Biochemist: The starting design is a 68-residue minibinder against an archaeal polymerase nucleotidyl transferase domain-containing protein.

Target: MDRITDRDVKEWINRFLAVISDKYSAEKVLLFGSRARGDYLINSDVDMIIVSKKFEGINWLKRLRDVSVEWEGLVLLEAICYTPEEFEEKKKEIGIVSEAVKEGIELIARGKRCIPANKQM

Binder: SRKRREEIARILAAIARPLYATLPDRMAKIRRRYADAPDADEITDEEVKEYVLSMFDRNLPNYEKYLQ

Structure prediction before any mutation:
Amino acid sequence: MDRITDRDVKEWINRFLAVISDKYSAEKVLLFGSRARGDYLINSDVDMIIVSKKFEGINWLKRLRDVSVEWEGLVLLEAICYTPEEFEEKKKEIGIVSEAVKEGIELIARGKRCIPANKQM
Amino acid sequence: SRKRREEIARILAAIARPLYATLPDRMAKIRRRYADAPDADEITDEEVKEYVLSMFDRNLPNYEKYLQ
Repeated sequence: MDRITDRDVKEWINRFLAVISDKYSAEKVLLFGSRARGDYLINSDVDMIIVSKKFEGINWLKRLRDVSVEWEGLVLLEAICYTPEEFEEKKKEIGIVSEAVKEGIELIARGKRCIPANKQM
Repeated sequence: SRKRREEIARILAAIARPLYATLPDRMAKIRRRYADAPDADEITDEEVKEYVLSMFDRNLPNYEKYLQ
């Protein structure tokens, strides 16, 4: 009764994506980390990169704080919030963004929510 | 019922202690992920701490809703 399931996490992600798409007009959301790789534990964090023009002029902590209040899941959300320009710059560097582009799952692409494969999320 | 509310309270207490114990690790993870941000120096450790604590504080009520 108190055990988290993969279905629970998928529902929390889908509800979050609806809010992020609506409130932030997010043009891209990438799931990355263990849940994208498939080597996660049921209580693993959900790691996301969120890309939105609405983050322009807002410091990184306020962005993180603002999106995190919308998360209702029992596992924790670890978000990284970029403007499109910041994201494109970070893609060119070796690091967390280039790894997420390589191994991640697009949950929103070109402003539209995507249907992920059942074995991932 | 009174028995169910007491059980939920025990479960929440058992979740809270280990959750808050992760505070230093979660602060460090956030710093690593934003180390290259152009405004990285504008944010204090106290502000990061307050954010992580707020994340924990939201998690417990979500757990309570789930258990009911």

How does it sit?

Structural biologist: The binder's first helix sets R26, K29 and R33 against an acidic patch formed by target D45, D47 and E78. The following loop covers target W60, and the second helix runs along target L61, L64, L74 and L76. All structures and substitution effects here are computed predictions, not measurements.

Biochemist: Binder R58, in the second helix, rests against target S68 and V69. Does R58D improve on the starting design?

Structural biologist: No, predicted binding declines sharply. The aspartate only grazes target V69, and binder N59 loses target L74 and L76, although binder K65 gains a salt bridge to target E72. Arginine's reach probably helps seat this helix.

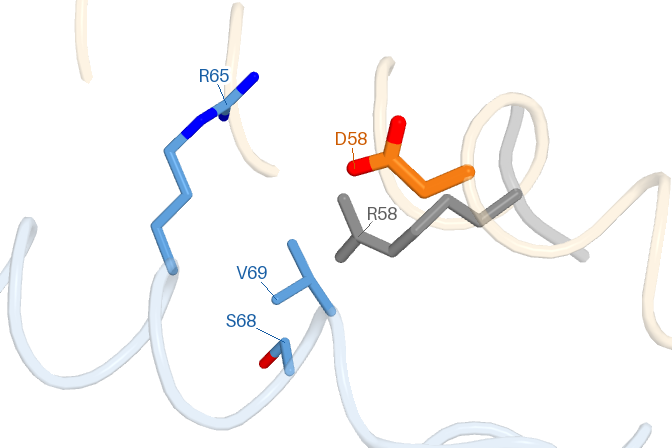
R58D beside target R65, S68 and V69, with the old side chain gray, the new one orange and target residues blue. Each close-up shows one of several predicted models, with close polar atoms joined by dashes; a bond that most other predictions lack is treated as absent in the text.

Biochemist: The binder's loop residue A37 touches target W60, and its second-helix Y63 touches target L74. Is A37R with Y63H an upgrade or a downgrade?

Structural biologist: A predicted upgrade, and it becomes the running best. R37 stays on target W60 and forms a salt bridge with target E86, despite the like charge of target R63 nearby. H63 contacts target M1 and L74, hydrogen-bonding to the latter's backbone. Either new polar link could explain the gain.

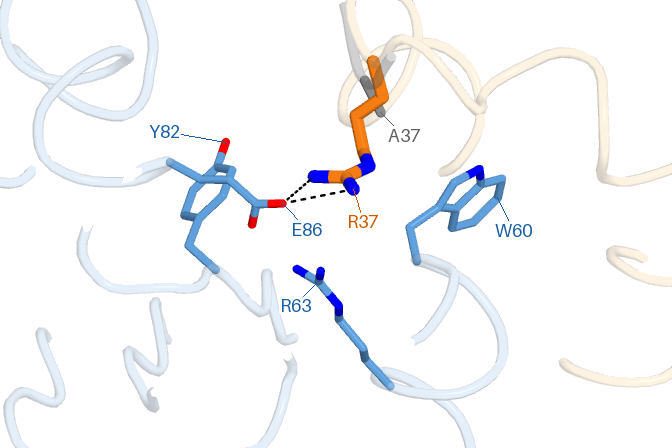
A37R with target W60, R63, Y82 and E86.

Biochemist: Binder R26 pairs with target D45 and E78 and touches target L76, while binder K29 pairs with target D45 and D47. Do R26S and K29I leave affinity intact?

Structural biologist: No, predicted affinity drops steeply, and the binder cannot be placed reliably. Removing positive charges that face an acidic patch is the likely cause.

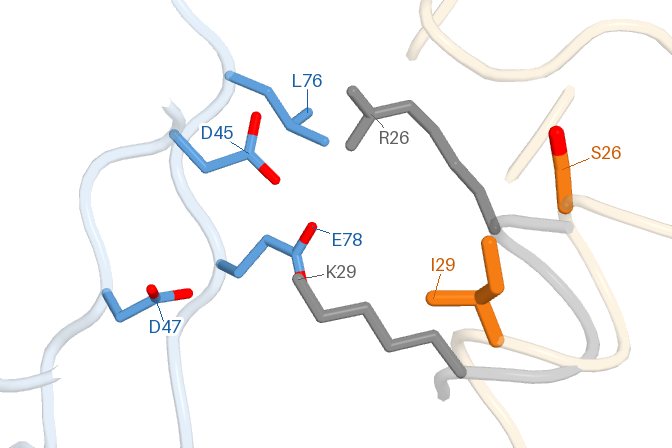
R26S and K29I with target D45, D47, L76 and E78.

Biochemist: Binder Y34 contacts target W60, A79 and I80, and binder D36 pairs with target K90. Binder M55 touches target L76, while binder Y66 meets target R3, D8, W12 and L74. Does combining Y34L, D36Y, M55I and Y66W weaken or strengthen binding?

Structural biologist: It greatly weakens modelled binding, leaving no trustworthy arrangement to inspect. Losing the salt bridge and tyrosine hydrogen bonds may contribute, but the four effects cannot be separated.

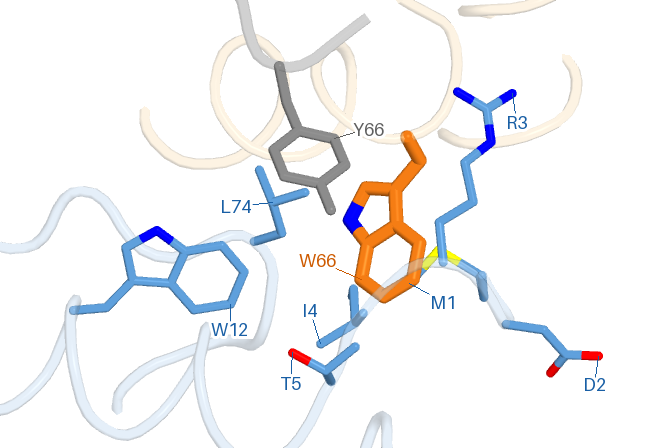
Y66W, laid onto the earlier design's pose, near target R3, W12 and L74.

Biochemist: Binder D39 and N59 hydrogen-bond to the target backbone at W60 and L74, respectively. If D39M and N59Y joined R26Y at the acidic patch and Y34W beside target W60, would the binder lose grip?

Structural biologist: Yes, its predicted grip would loosen severely, with no dependable docking. Bulky replacements for polar anchors could both break bonds and crowd the interface.

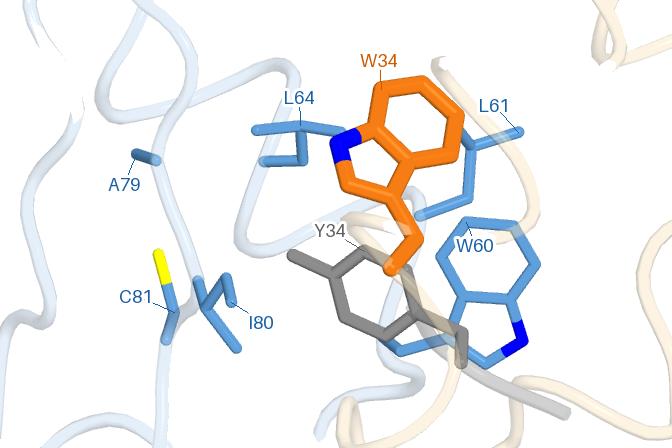
Y34W, laid onto the earlier design's pose, near target W60, A79 and I80.

Biochemist: Binder N59 also touches target L76, and binder N62 hydrogen-bonds to the backbone of target E72. How would N59L with N62F change the interaction?

Structural biologist: It is expected to weaken it. Both new side chains touch target L74, and F62 meets target E72, but neither can hydrogen-bond. Binder H63 and Y66 lose hydrogen bonds too, suggesting that packing does not make up for this polar network.

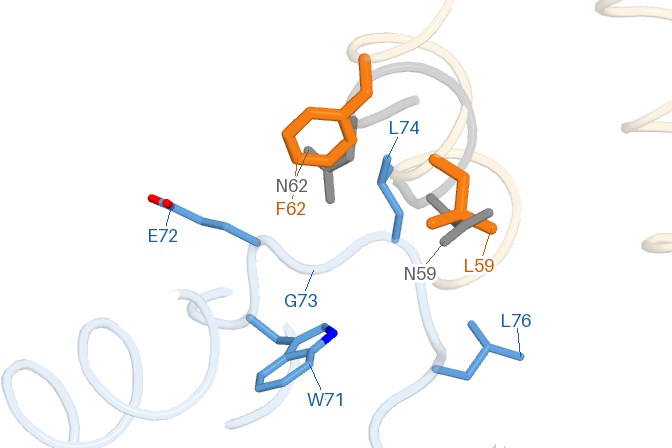
N59L and N62F with target E72, L74 and L76.

Biochemist: Compared with the running best, does R26S alone, replacing the partner of target D45 and E78, improve binding?

Structural biologist: No, computed binding falls a long way. Serine makes no lasting contact, binder R33 leaves target F32, and binder N59 loses target L74 and L76. The arginine's salt bridges apparently steady much of the interface.

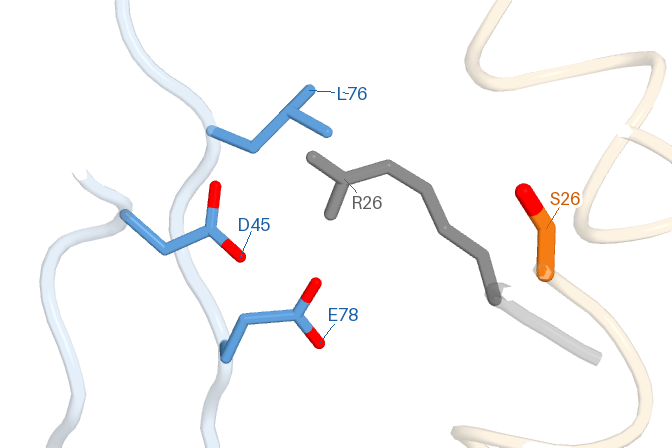
R26S with target D45, L76 and E78.

Biochemist: Binder Y34, in the first helix, lies against target W60 and I80 and bonds to the backbone of target A79. Is Y34N a step up or down?

Structural biologist: A step up in predicted binding, so it joins the running best. Of those partners, asparagine keeps only target W60. However, binder R37 gains target Y82 and a hydrogen bond to the backbone of target C81, while binder R58 replaces binder Y51 in bonding to target S68. The smaller residue may let its neighbours settle better.

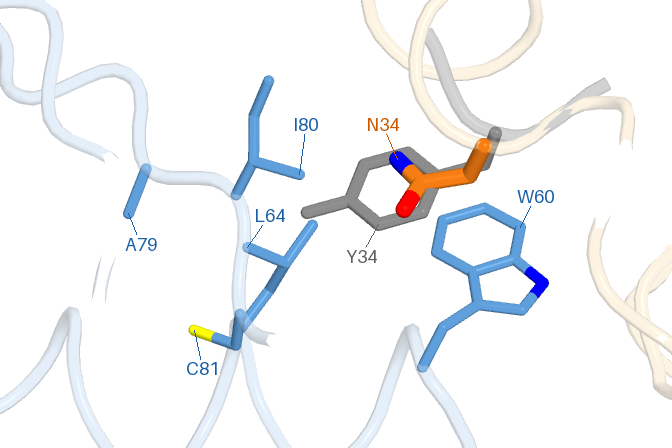
Y34N with target W60, A79, I80 and C81.

Biochemist: In the binder's loop, I43 touches target N59, W60 and L61. Does I43V preserve affinity?

Structural biologist: Yes, predicted affinity is about the same, and the running best keeps isoleucine. Valine and binder D39 both lose target N59, but valine still covers target W60 and L61, which seems sufficient.

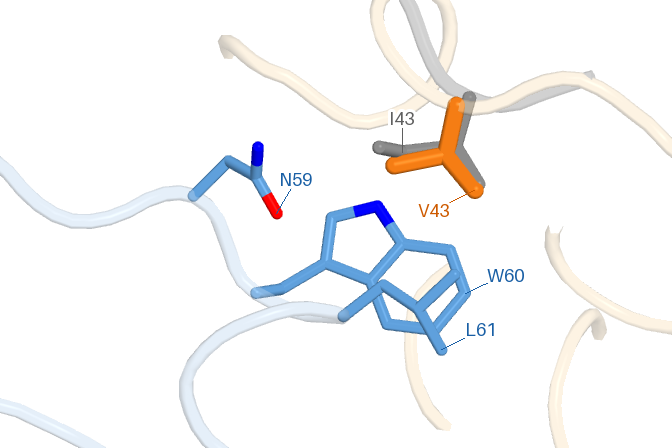
I43V with target N59, W60 and L61.

Biochemist: Binder I30 touches target W60, and binder N62 touches target E72. Do I30S and N62L, together with R26S and I43V, strengthen or weaken binding?

Structural biologist: They weaken predicted binding drastically, and no reliable placement emerges. R26S was damaging alone and could account for this, so we learn little about the others.

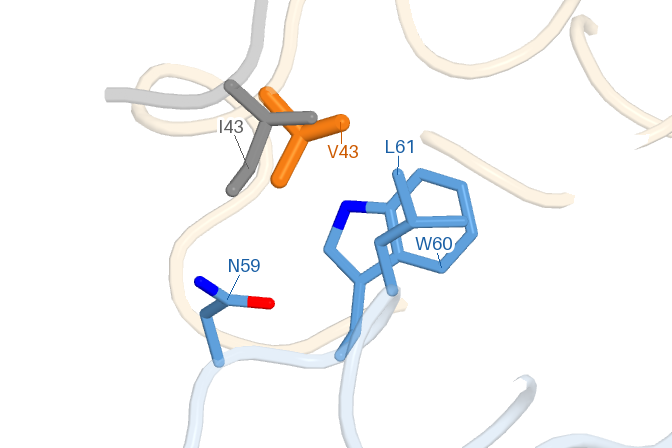
I43V in this combination, with target N59, W60 and L61.

Biochemist: Binder I30 and D39 contact target W60, while binder M55 and N59 contact target L76. Would a mutant with I30Y, D39T, M55W and N59L lose grip?

Structural biologist: Yes, its modelled grip would be far looser. Y30 gains a hydrogen bond to target E78, and W55 spreads across target S68, W71, L76 and L77. Yet T39 and L59 give up bonds to the target backbone, and binder F56 leaves target L76. The larger rings may displace better contacts.

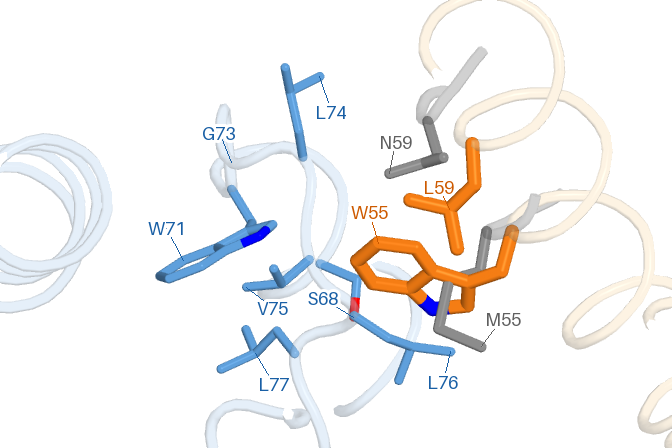
M55W and N59L with target S68, W71, L74, L76 and L77.

Biochemist: Binder L19, in the first helix, touches target L76, and binder E47, in the second, grazes target L61 and R65. How would L19F and E47Q change the interaction alongside D39F and I43V, in the loop over target W60?

Structural biologist: They would weaken it greatly, by prediction. F19, V43 and Q47 keep broadly similar contacts. F39 lies along target G57, I58 and N59 but forfeits the bond to the backbone of target W60, one plausible cause.

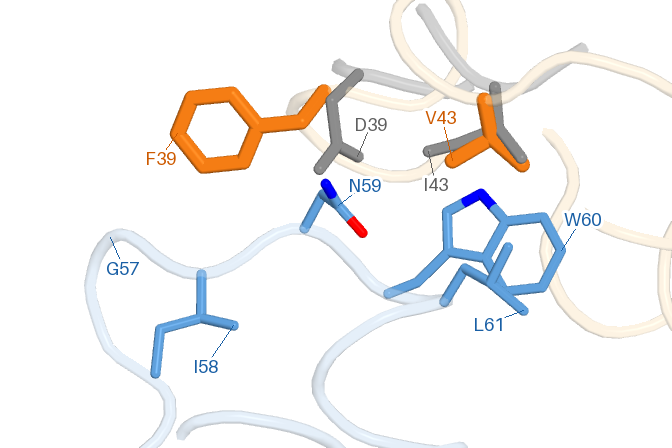
D39F and I43V with target G57, I58, N59, W60 and L61.

Biochemist: The binder's loop residue D36 pairs with target K90 but sits near the like-charged target E93. Does D36V bind better than the running best?

Structural biologist: No, predicted binding declines. Valine meets target Y82 and E86 instead, and binder R37 loses target W60 and C81. The salt bridge probably helps position the loop.

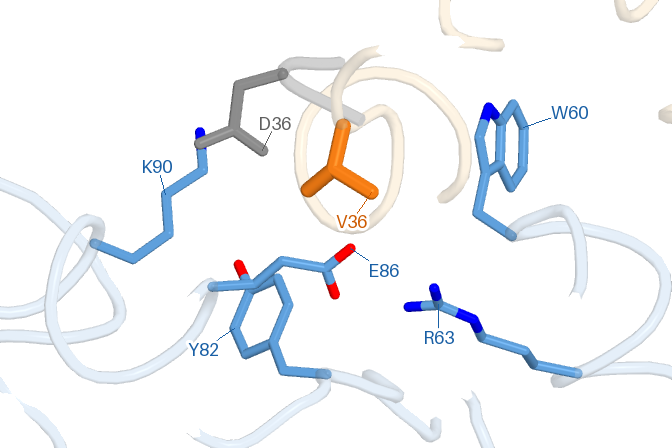
D36V, with the old binder laid onto the new pose, near target Y82, E86 and K90.

Biochemist: Binder R37 pairs with target E86, binder D39 bonds to target W60, and binder E42 has no stable target partner. Are R37N, D39S and E42D, plus R26S at the acidic patch, an upgrade or a downgrade?

Structural biologist: A large predicted downgrade. N37 retains only target W60, S39 merely brushes the target, and S26 and D42 hold nothing steadily. Lost salt bridges probably matter, though R26S alone could suffice.

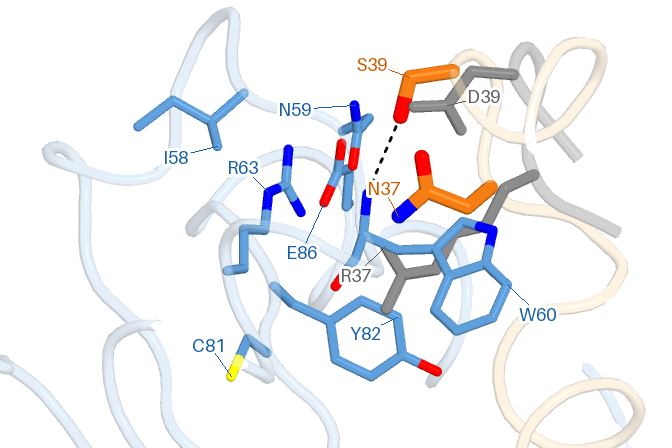
R37N and D39S with target N59, W60, C81, Y82 and E86.

Biochemist: Binder R31, in the first helix, only skims target W60. Does R31T leave affinity intact?

Structural biologist: Yes, computed affinity roughly holds, and the running best stays as it is. Threonine has no persistent target contact, so this position seems peripheral.

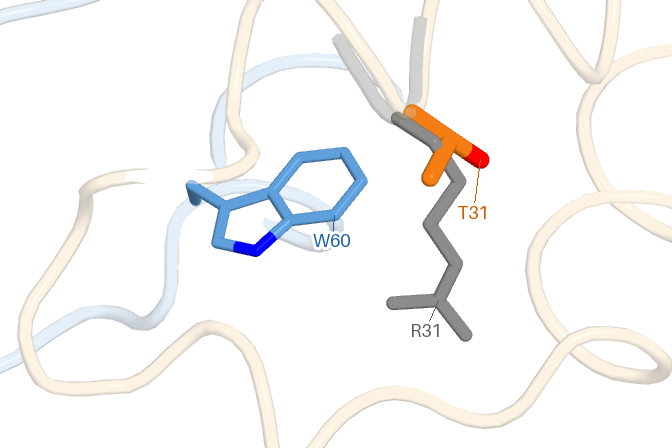
R31T with target W60.

Biochemist: Binder I30 and I43 touch target W60, binder N62 touches target E72, and binder S54, in the second helix, has no steady contact. Do I30A, I43V, S54D and N62L weaken or strengthen binding?

Structural biologist: They strengthen predicted binding, and all four are kept. A30 and V43 still touch target W60, L62 stays on target E72, and D54 remains unengaged. Binder V48 now reaches target W60, as does a hydrogen bond from binder A40's backbone, although binder R37 loses target C81 and Y82. Smaller side chains may fit more closely around the tryptophan, but no single substitution can be credited.

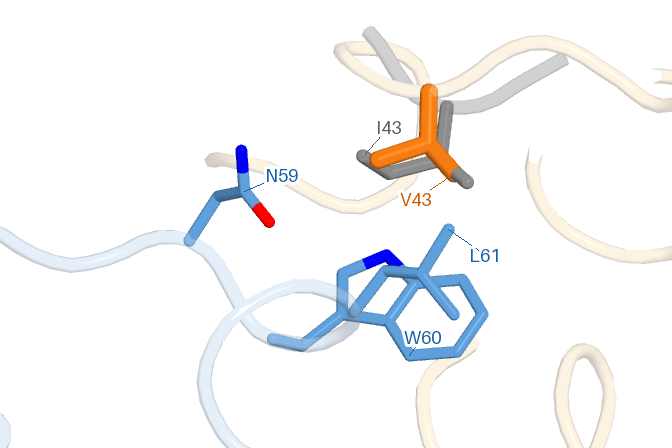
I43V beside target N59, W60 and L61.

Biochemist: Which design is best overall?

Structural biologist: That mutant, carrying I30A, Y34N, A37R, I43V, S54D, N62L and Y63H. Its interface is confidently modelled, and its predicted binding is far better than the starting design's.

Sequence: SRKRREEIARILAAIARPLYATLPDRMAKARRRNADRPDADEVTDEEVKEYVLDMFDRNLPLHEKYLQ

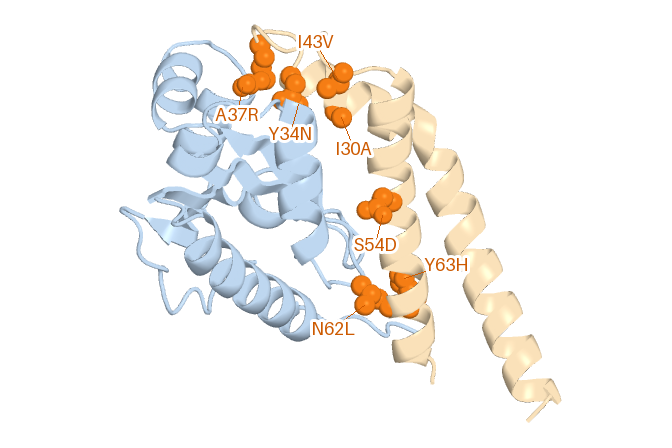
The final complex, with the target pale blue, the binder pale orange and side chains that differ from the start as orange spheres.

Biochemist: What does this target want from a binder?

Structural biologist: The predictions favor long, positive side chains facing target D45, D47 and E78, most clearly binder R26, accompanied by K29 and R33. They also favor binder R58 against target S68 and V69, and a loop whose D36 and R37 complement target K90 and E86. Around target W60, compact binder residues such as A30, N34 and V43 fit well. The target's leucines take hydrophobic packing from binder Y51, M55 and F56, while binder D39, N59, H63 and Y66 hydrogen-bond to its backbone.

Avoid removing or reversing the charges at binder positions 26, 36 and 58. Trading those hydrogen bonds for hydrophobic bulk also looks unfavorable, although that evidence comes only from combined substitutions.